# Mutating a minibinder against a Vps39 domain-containing protein

The target was the vacuolar sorting protein 39/transforming growth factor beta receptor-associated domain-containing protein from Rotaria sp. Silwood1.

Target sequence: MVQSLVQNRLVLKLVRDLLTIVETALLKVYLIDHNNTLANALLRNQDNCCLPTEVEKELMKHHRRQELVSFYEKQNRHSEALEVIKNTDSLSTRQNILNYLSKLDNNQLPLIFKYIKPMIKSALEETKNENILHDNARCKSLWKNVKQC

Starting binder sequence: SLFAFGGLDKEELQEQIDELKRMLEEDEDLTEEEKEKLQKIIMLLALIIEFMKLWKKFEKIDNDDDDDDDDKKEEIKQELEQYRRIIKQIANQ

Backbone model:
Amino acid sequence: MVQSLVQNRLVLKLVRDLLTIVETALLKVYLIDHNNTLANALLRNQDNCCLPTEVEKELMKHHRRQELVSFYEKQNRHSEALEVIKNTDSLSTRQNILNYLSKLDNNQLPLIFKYIKPMIKSALEETKNENILHDNARCKSLWKNVKQC
Amino acid sequence: SLFAFGGLDKEELQEQIDELKRMLEEDEDLTEEEKEKLQKIIMLLALIIEFMKLWKKFEKIDNDDDDDDDDKKEEIKQELEQYRRIIKQIANQ
Repeated sequence: MVQSLVQNRLVLKLVRDLLTIVETALLKVYLIDHNNTLANALLRNQDNCCLPTEVEKELMKHHRRQELVSFYEKQNRHSEALEVIKNTDSLSTRQNILNYLSKLDNNQLPLIFKYIKPMIKSALEETKNENILHDNARCKSLWKNVKQC
Repeated sequence: SLFAFGGLDKEELQEQIDELKRMLEEDEDLTEEEKEKLQKIIMLLALIIEFMKLWKKFEKIDNDDDDDDDDKKEEIKQELEQYRRIIKQIANQ
């Protein structure tokens, strides 16, 4: 027995399953070919059907750390994103960490505090020895936001 | 490279395609809309089979061999991009 609604759901399921397979394969090919432009275009497409577990594996395999941070951020896996940032020399700047933390809402206060506390401690030590106002002002602003909560 | 096609059986897919083709030919009560959707399903199943063949070619290349397989990699990339376009066209009619 074939009904119009059953046929519509089957077509949509097959389209999604095929796009998942094809787009995940495309990502693998783009990364093997070192085609960063096409790999990033595919990953930034909000409608991409790439299988998330395979995306994570491929980005780790090819050492694509910035893309892995963006992937975790989109999935609200902020602890994992911050660990990648912290452990990657090119990404672990105070500015980069502060920029990421400034995007988080009040549900993430423990995570924000975990990463801001060492920065505040370091900024206080620098103030005693030197006057480094740019990063210190931004750290103080975030700290005031944390304390209001 | 462990992309999961291991659960798909090409012969079972072909059996399903053949059964759907028989329904198109034999079921007199199908509306034109229902016939069109069955044809889309048949086409999508056939694309799965063609993709399984393409993926086997890719797995031979995916062993990190940088020899003279660059032309084959480009061919596989172009076919994957074509499949992506066809699948999206079927979804949009």

All structures and effects described here came from computational prediction, and none was measured.

## Design 1

The binder mutations A4V, L8Y and K88Y were together predicted to strengthen binding. In helix 1, the larger V4 reached target I21, while binder F3 lost that contact. Loop residue Y8 gained packing and a hydrogen bond with target D17. In helix 4, Y88 kept the lysine's contact with target L19 and added a hydrogen bond to E23. Any of these could have contributed, and the design became the parent sequence.

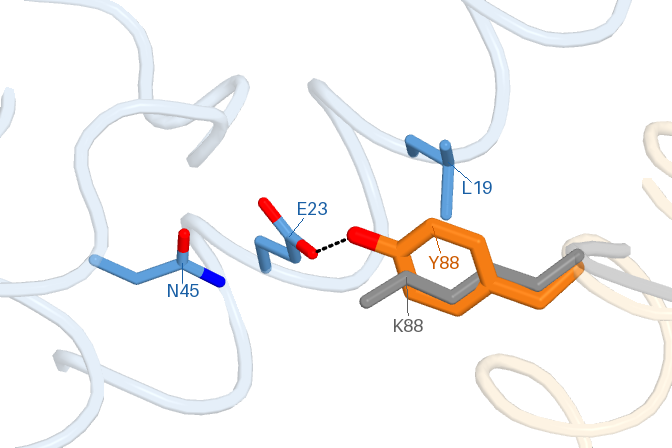
K88Y with target L19, E23 and N45, showing the old side chain in gray, the new one in orange and target residues in blue. These views use one predicted model apiece and draw its polar contacts as dashes; the text goes by what most predictions agree on, which may be fewer bonds.

## Design 2

E81V, in helix 4, gave a predicted loss. The glutamate had rested against target L26 and hydrogen-bonded to Y30, whereas valine only grazed them. A short, nonpolar side chain probably lacked both the reach and the hydrogen-bond acceptor this site favored. The parent sequence was kept.

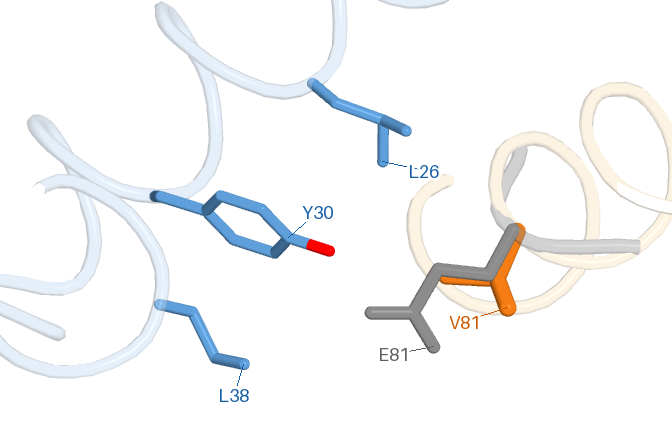
E81V with target L26, Y30 and L38.

## Design 3

With F3Y, L47I and K77L, predicted affinity was lower. Y3 lost the phenylalanine's contact with target E54, while I47, in helix 3, still met target L18. In helix 4, L77 stayed against target V29 and Y30 but could not form the lysine's salt bridge to D33, an acid that binder D70 now approached. The cost could not be assigned to one mutation, and none was retained.

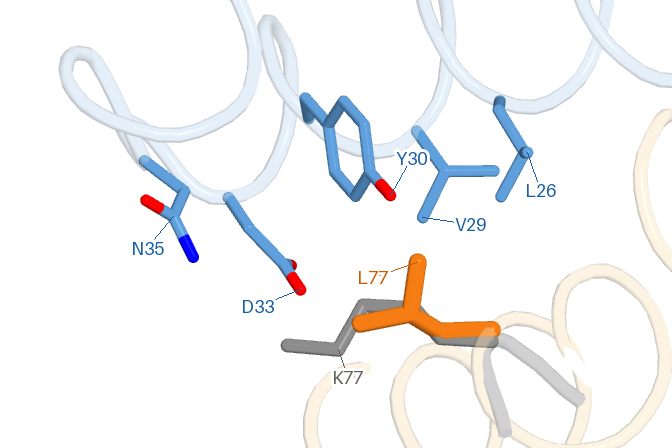
K77L with target L26, V29, Y30, D33 and N35.

## Design 4

L44F, L47Q and E81R were predicted to weaken binding sharply and were discarded. The complex could not be modelled reliably, so the new contacts were unknown. In the parent, L44 of helix 3 had lain against target L14, V15 and L18, L47 against L18, and E81 had bonded to Y30. Added bulk or polarity at the hydrophobic patch, or the charge reversal at 81, might each have been responsible.

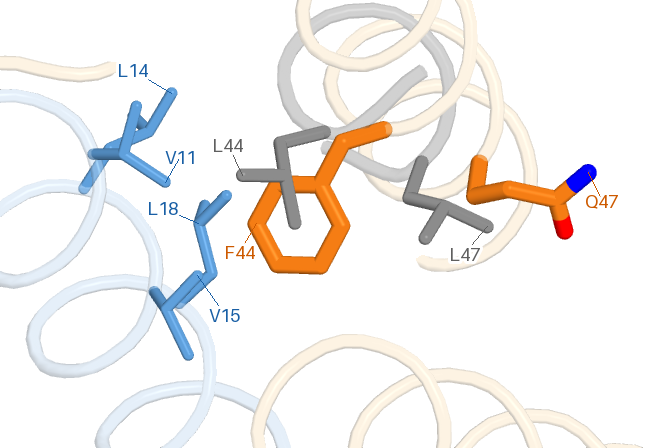
L44F and L47Q with target V11, L14, V15 and L18.

## Design 5

A large predicted loss followed F3D and R84M. D3 gave up the contact with target E54, possibly through repulsion between acids. In helix 4, M84 touched target V22 and L26 but lacked the arginine's salt bridge to E23. The binder also shifted: its Y8 moved from target D17 to L14, L18 and I21, and its K37 lost a hydrogen bond to target N8. Either mutation could have caused the shift, and both were dropped.

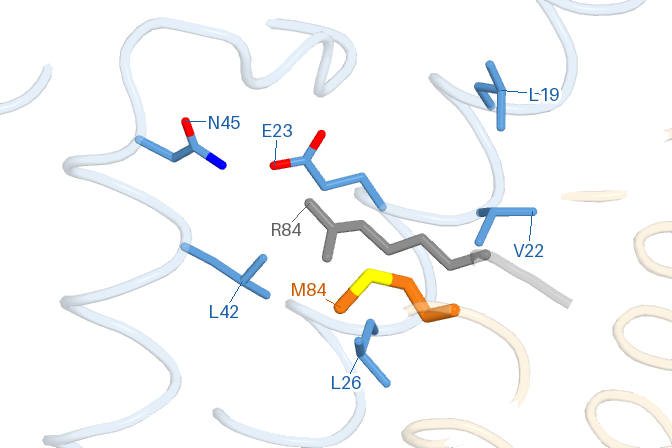
R84M with target L19, V22, E23, L26, L42 and N45.

## Design 6

K77Y was expected to hurt binding. Tyrosine preserved the contacts with target V29 and Y30 and even reached L38, but the salt bridge to D33 disappeared. The rigid ring may have suited this site less well than a flexible chain, with the missing charge perhaps adding to the cost. K77 stayed.

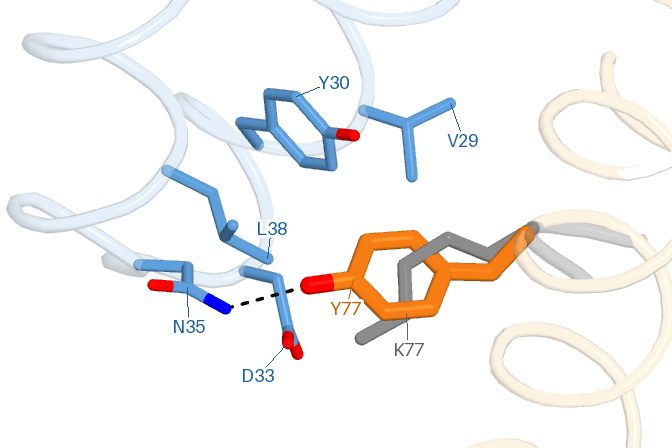
K77Y with target V29, Y30, D33, N35 and L38.

## Design 7

Predicted affinity was much lower with L44R, E74D and K77M. R44 left the hydrophobic patch of target L14, V15 and L18, instead touching V11 and hydrogen-bonding to N8. In helix 4, D74 remained an acid near target D33, and M77 lay against V29, Y30 and D33 without a salt bridge. Replacing a central leucine with a charged residue was a plausible cause, though it was not tested alone. The parent sequence stood.

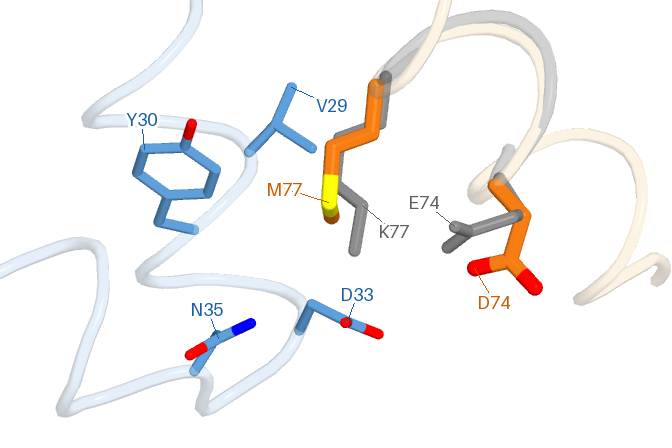
K77M and E74D with target V29, Y30, D33 and N35.

## Design 8

L30M, I48F and L80F together produced a predicted loss and were not kept. Position 30, in a loop, stayed off the target. In helix 3, F48 extended the isoleucine's contact with target L18 to D17 and I21, while F80 in helix 4 met target A25 and L26 as leucine had. Binder Y8 lost its packing against target D17 and binder L45 lost L14, suggesting that the added bulk disturbed neighboring contacts.

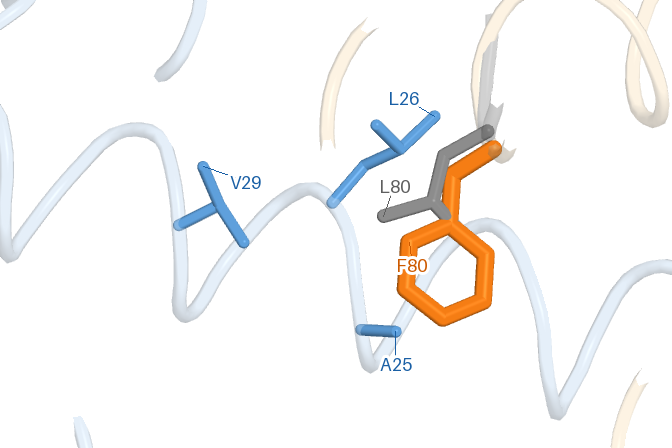
L80F with target A25, L26 and V29.

## Design 9

Y88H left predicted affinity essentially unchanged. Histidine kept the contact with target L19 but not the hydrogen bond to E23, so that bond apparently contributed little. With no clear gain, Y88 remained.

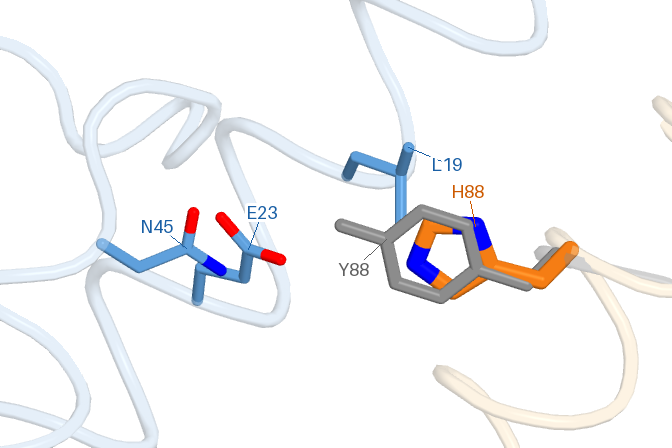
Y88H with target L19, E23 and N45.

## Design 10

K37N, in helix 3, was predicted to strengthen binding. Lysine had touched target V6 and hydrogen-bonded to N8, whereas asparagine settled against Q7. Binder E34 and L38 also reached Q7, and binder E33 gained a hydrogen bond to target S4. The shorter, neutral side chain probably let this end of the helix sit closer to the target. This design became the parent sequence.

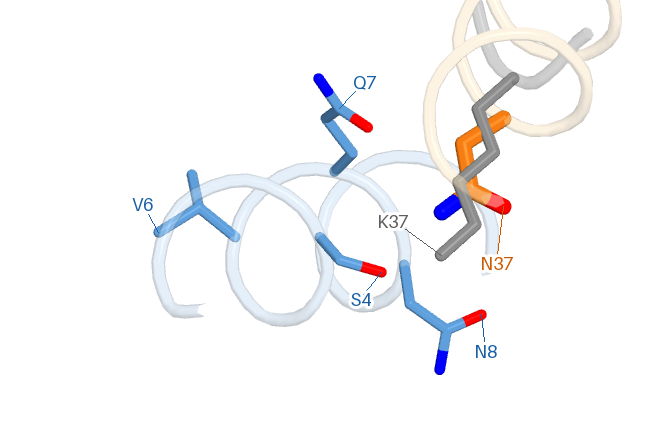
K37N with target S4, V6, Q7 and N8.

## Design 11

F5L and K73L brought a predicted gain, and both were carried forward. In helix 1, L5 kept the phenylalanine's contact with target I21. In helix 4, K73 had only brushed target I32, but leucine nestled against both V29 and I32, a natural match for these nonpolar residues. Binder N37 also gained a hydrogen bond to the backbone of target S4, and binder Y83 reached target V22. The contacts pointed toward K73L, although neither mutation was isolated.

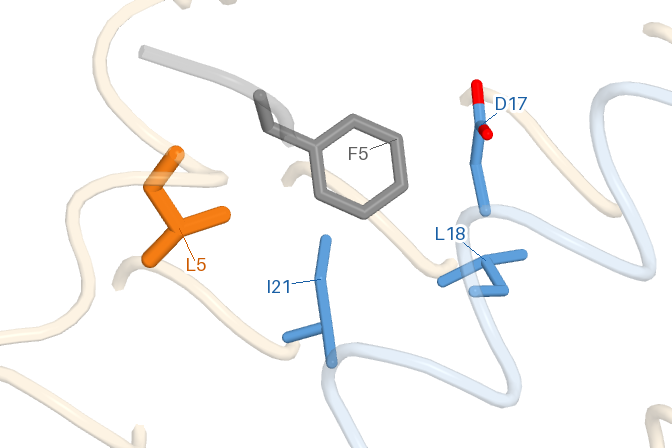
F5L with target D17, L18 and I21.

## Design 12

F51Y and E74D made little difference to predicted binding and were not adopted. In helix 3, F51 had covered target I21, V22 and A25, while the more polar tyrosine met only I21. D74 remained close to the like charge of target D33. Binder Y8 also lost its hydrogen bond to target D17. The contacts did not explain why these losses were tolerated.

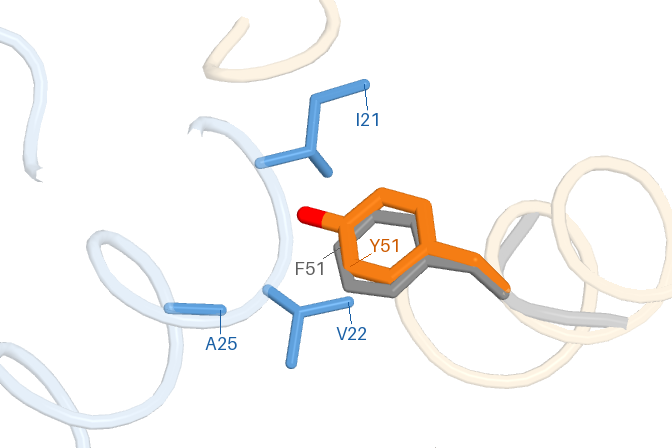
F51Y with target I21, V22 and A25.

## Design 13

Predicted affinity held about level with R84L. Leucine gave up the salt bridge to target E23 and the contact with L26, lying against V22 and E23 instead, while binder Y8 gained contacts with target K13 and L14. The salt bridge thus appeared dispensable, and its loss alone was unlikely to explain design 5. The parent sequence kept R84.

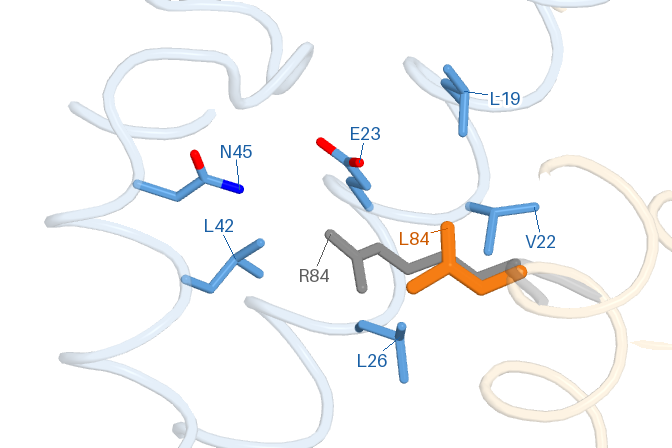
R84L with target L19, V22, E23, L26, L42 and N45.

## Design 14

F3P was expected neither to help nor to hurt appreciably. Phenylalanine, which in this parent rested on target L51, gave way to a proline that hardly reached it. Binder Y8 gained contacts with target K13, L14 and D17, while N37 lost its backbone hydrogen bond. The ring at position 3 seemed to matter little, but the mutation was not kept.

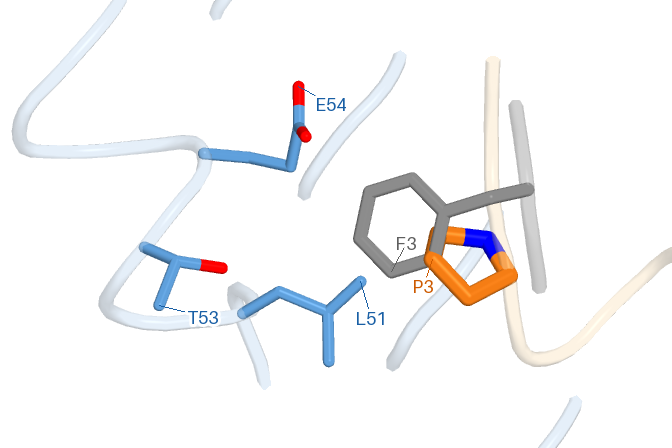
F3P with target L51, T53 and E54.

## Design 15

Y8N, E33K and K40F caused a large predicted loss. N8 in the binder made no lasting contact, forfeiting the tyrosine's hydrogen bond to target D17. In helix 3, K33 touched target V2 in place of the glutamate's hydrogen bond to S4, and F40 met target V11 as lysine had. Binder V4 and E34 also lost target I21 and Q7, respectively. Several supports may have weakened at once, and all three mutations were discarded.

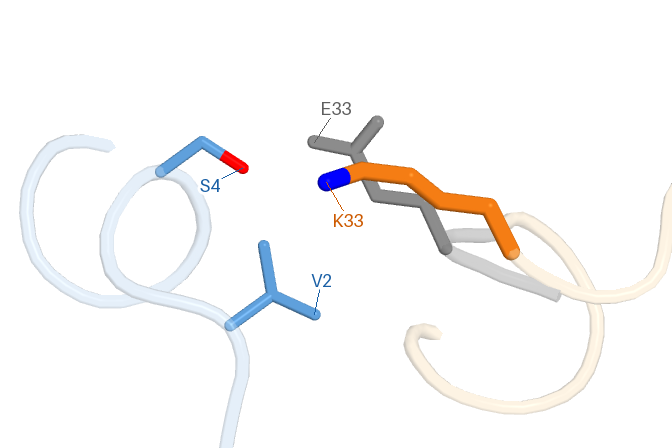
E33K with target V2 and S4, with the old binder overlaid on the new pose.

## Design 16

With F3H and I48E, predicted binding was roughly unchanged. H3 lost contact with target L51, and E48 still lay against target L18, perhaps through the nonpolar part of its side chain. Binder L47 lost L18, but binder I41 gained target L14. Position 48 seemed able to accept a charge, possibly because the carboxylate could face solvent. The parent sequence was retained.

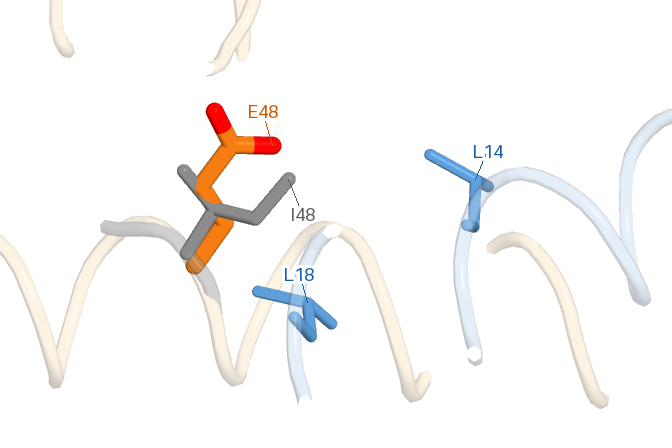
I48E with target L14 and L18.

## Design 17

F3P, M43Q and I87V gave no clear predicted gain or loss. P3 touched target L51, and position 43 in helix 3 stayed off the target. In helix 4, valine preserved the isoleucine's contacts with target V15, L18 and L19, so a slightly smaller branched side chain apparently sufficed. None was carried forward.

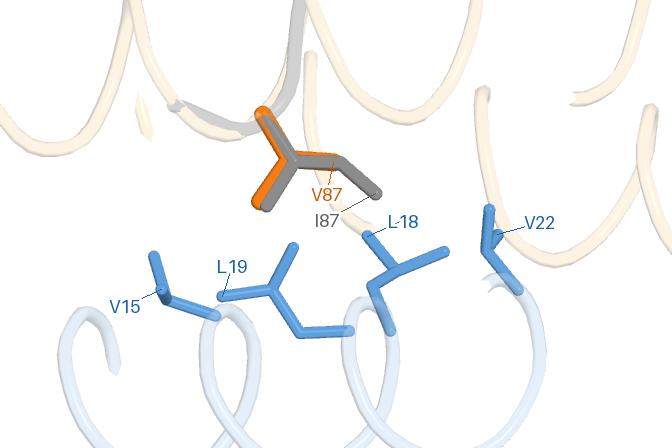
I87V with target V15, L18, L19 and V22.

## Design 18

Predicted affinity was about the same with F3P, W55Y and K77M, and the parent sequence stayed. P3 again met target L51, while Y55 in helix 3 lost the tryptophan's contacts with target A25 and K28. M77 lay along target V29, Y30 and D33 without a salt bridge. Unless the other mutations compensated, a long, flexible chain could stand in for lysine, which strengthened the suspicion of L44R in design 7.

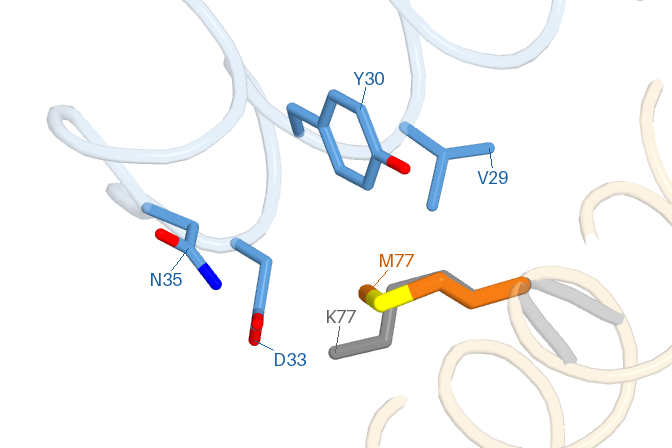
K77M with target V29, Y30, D33 and N35.

## What the predictions favored

Design 11 was the best overall. It carried A4V, F5L, L8Y, K37N, K73L and K88Y, and its predicted affinity was much higher than that of the starting binder, with a confidently modelled interface.

Final binder sequence: SLFVLGGYDKEELQEQIDELKRMLEEDEDLTEEEKENLQKIIMLLALIIEFMKLWKKFEKIDNDDDDDDDDKLEEIKQELEQYRRIIYQIANQ

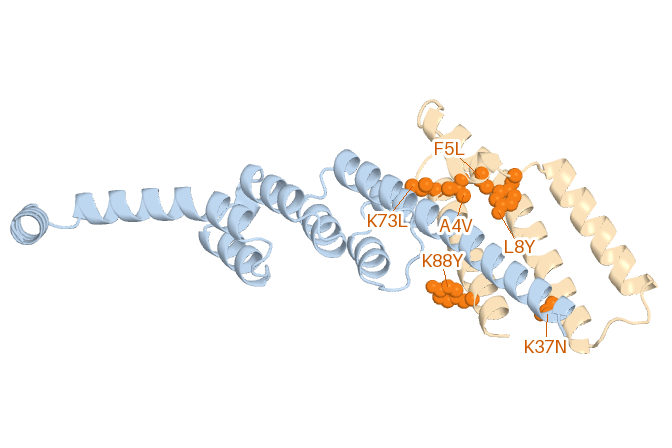
The final complex, with the target in pale blue, the binder in pale orange and side chains that differ from the start as orange spheres.

The predictions favored a hydrophobic binder face along the target's nonpolar stripe from V11 to I32. Binder I41, L44, L47, F51 and F58 in helix 3, with L73, L80 and I87 in helix 4, carried much of that packing, and V4 and L5 covered target I21. Leucine looked safest at 44, since both designs replacing it showed large predicted losses, although each included other mutations.

Around this core, the predictions favored a short, neutral asparagine at binder position 37 near target S4 and Q7, a glutamate at 81 reaching target Y30, and a long, flexible lysine or methionine at 77. Y8 and E33 were worth keeping, though the evidence came from combined mutations. Binder positions 84 and 88 did not appear to need their polar bonds to target E23, and position 3 tolerated proline or histidine.

The clearest things to avoid were valine at 81 and tyrosine at 77. Less certainly, the predictions also disfavored a charge or ring at 44, added bulk at 48 and 80 together, and aspartate at 3 paired with methionine at 84.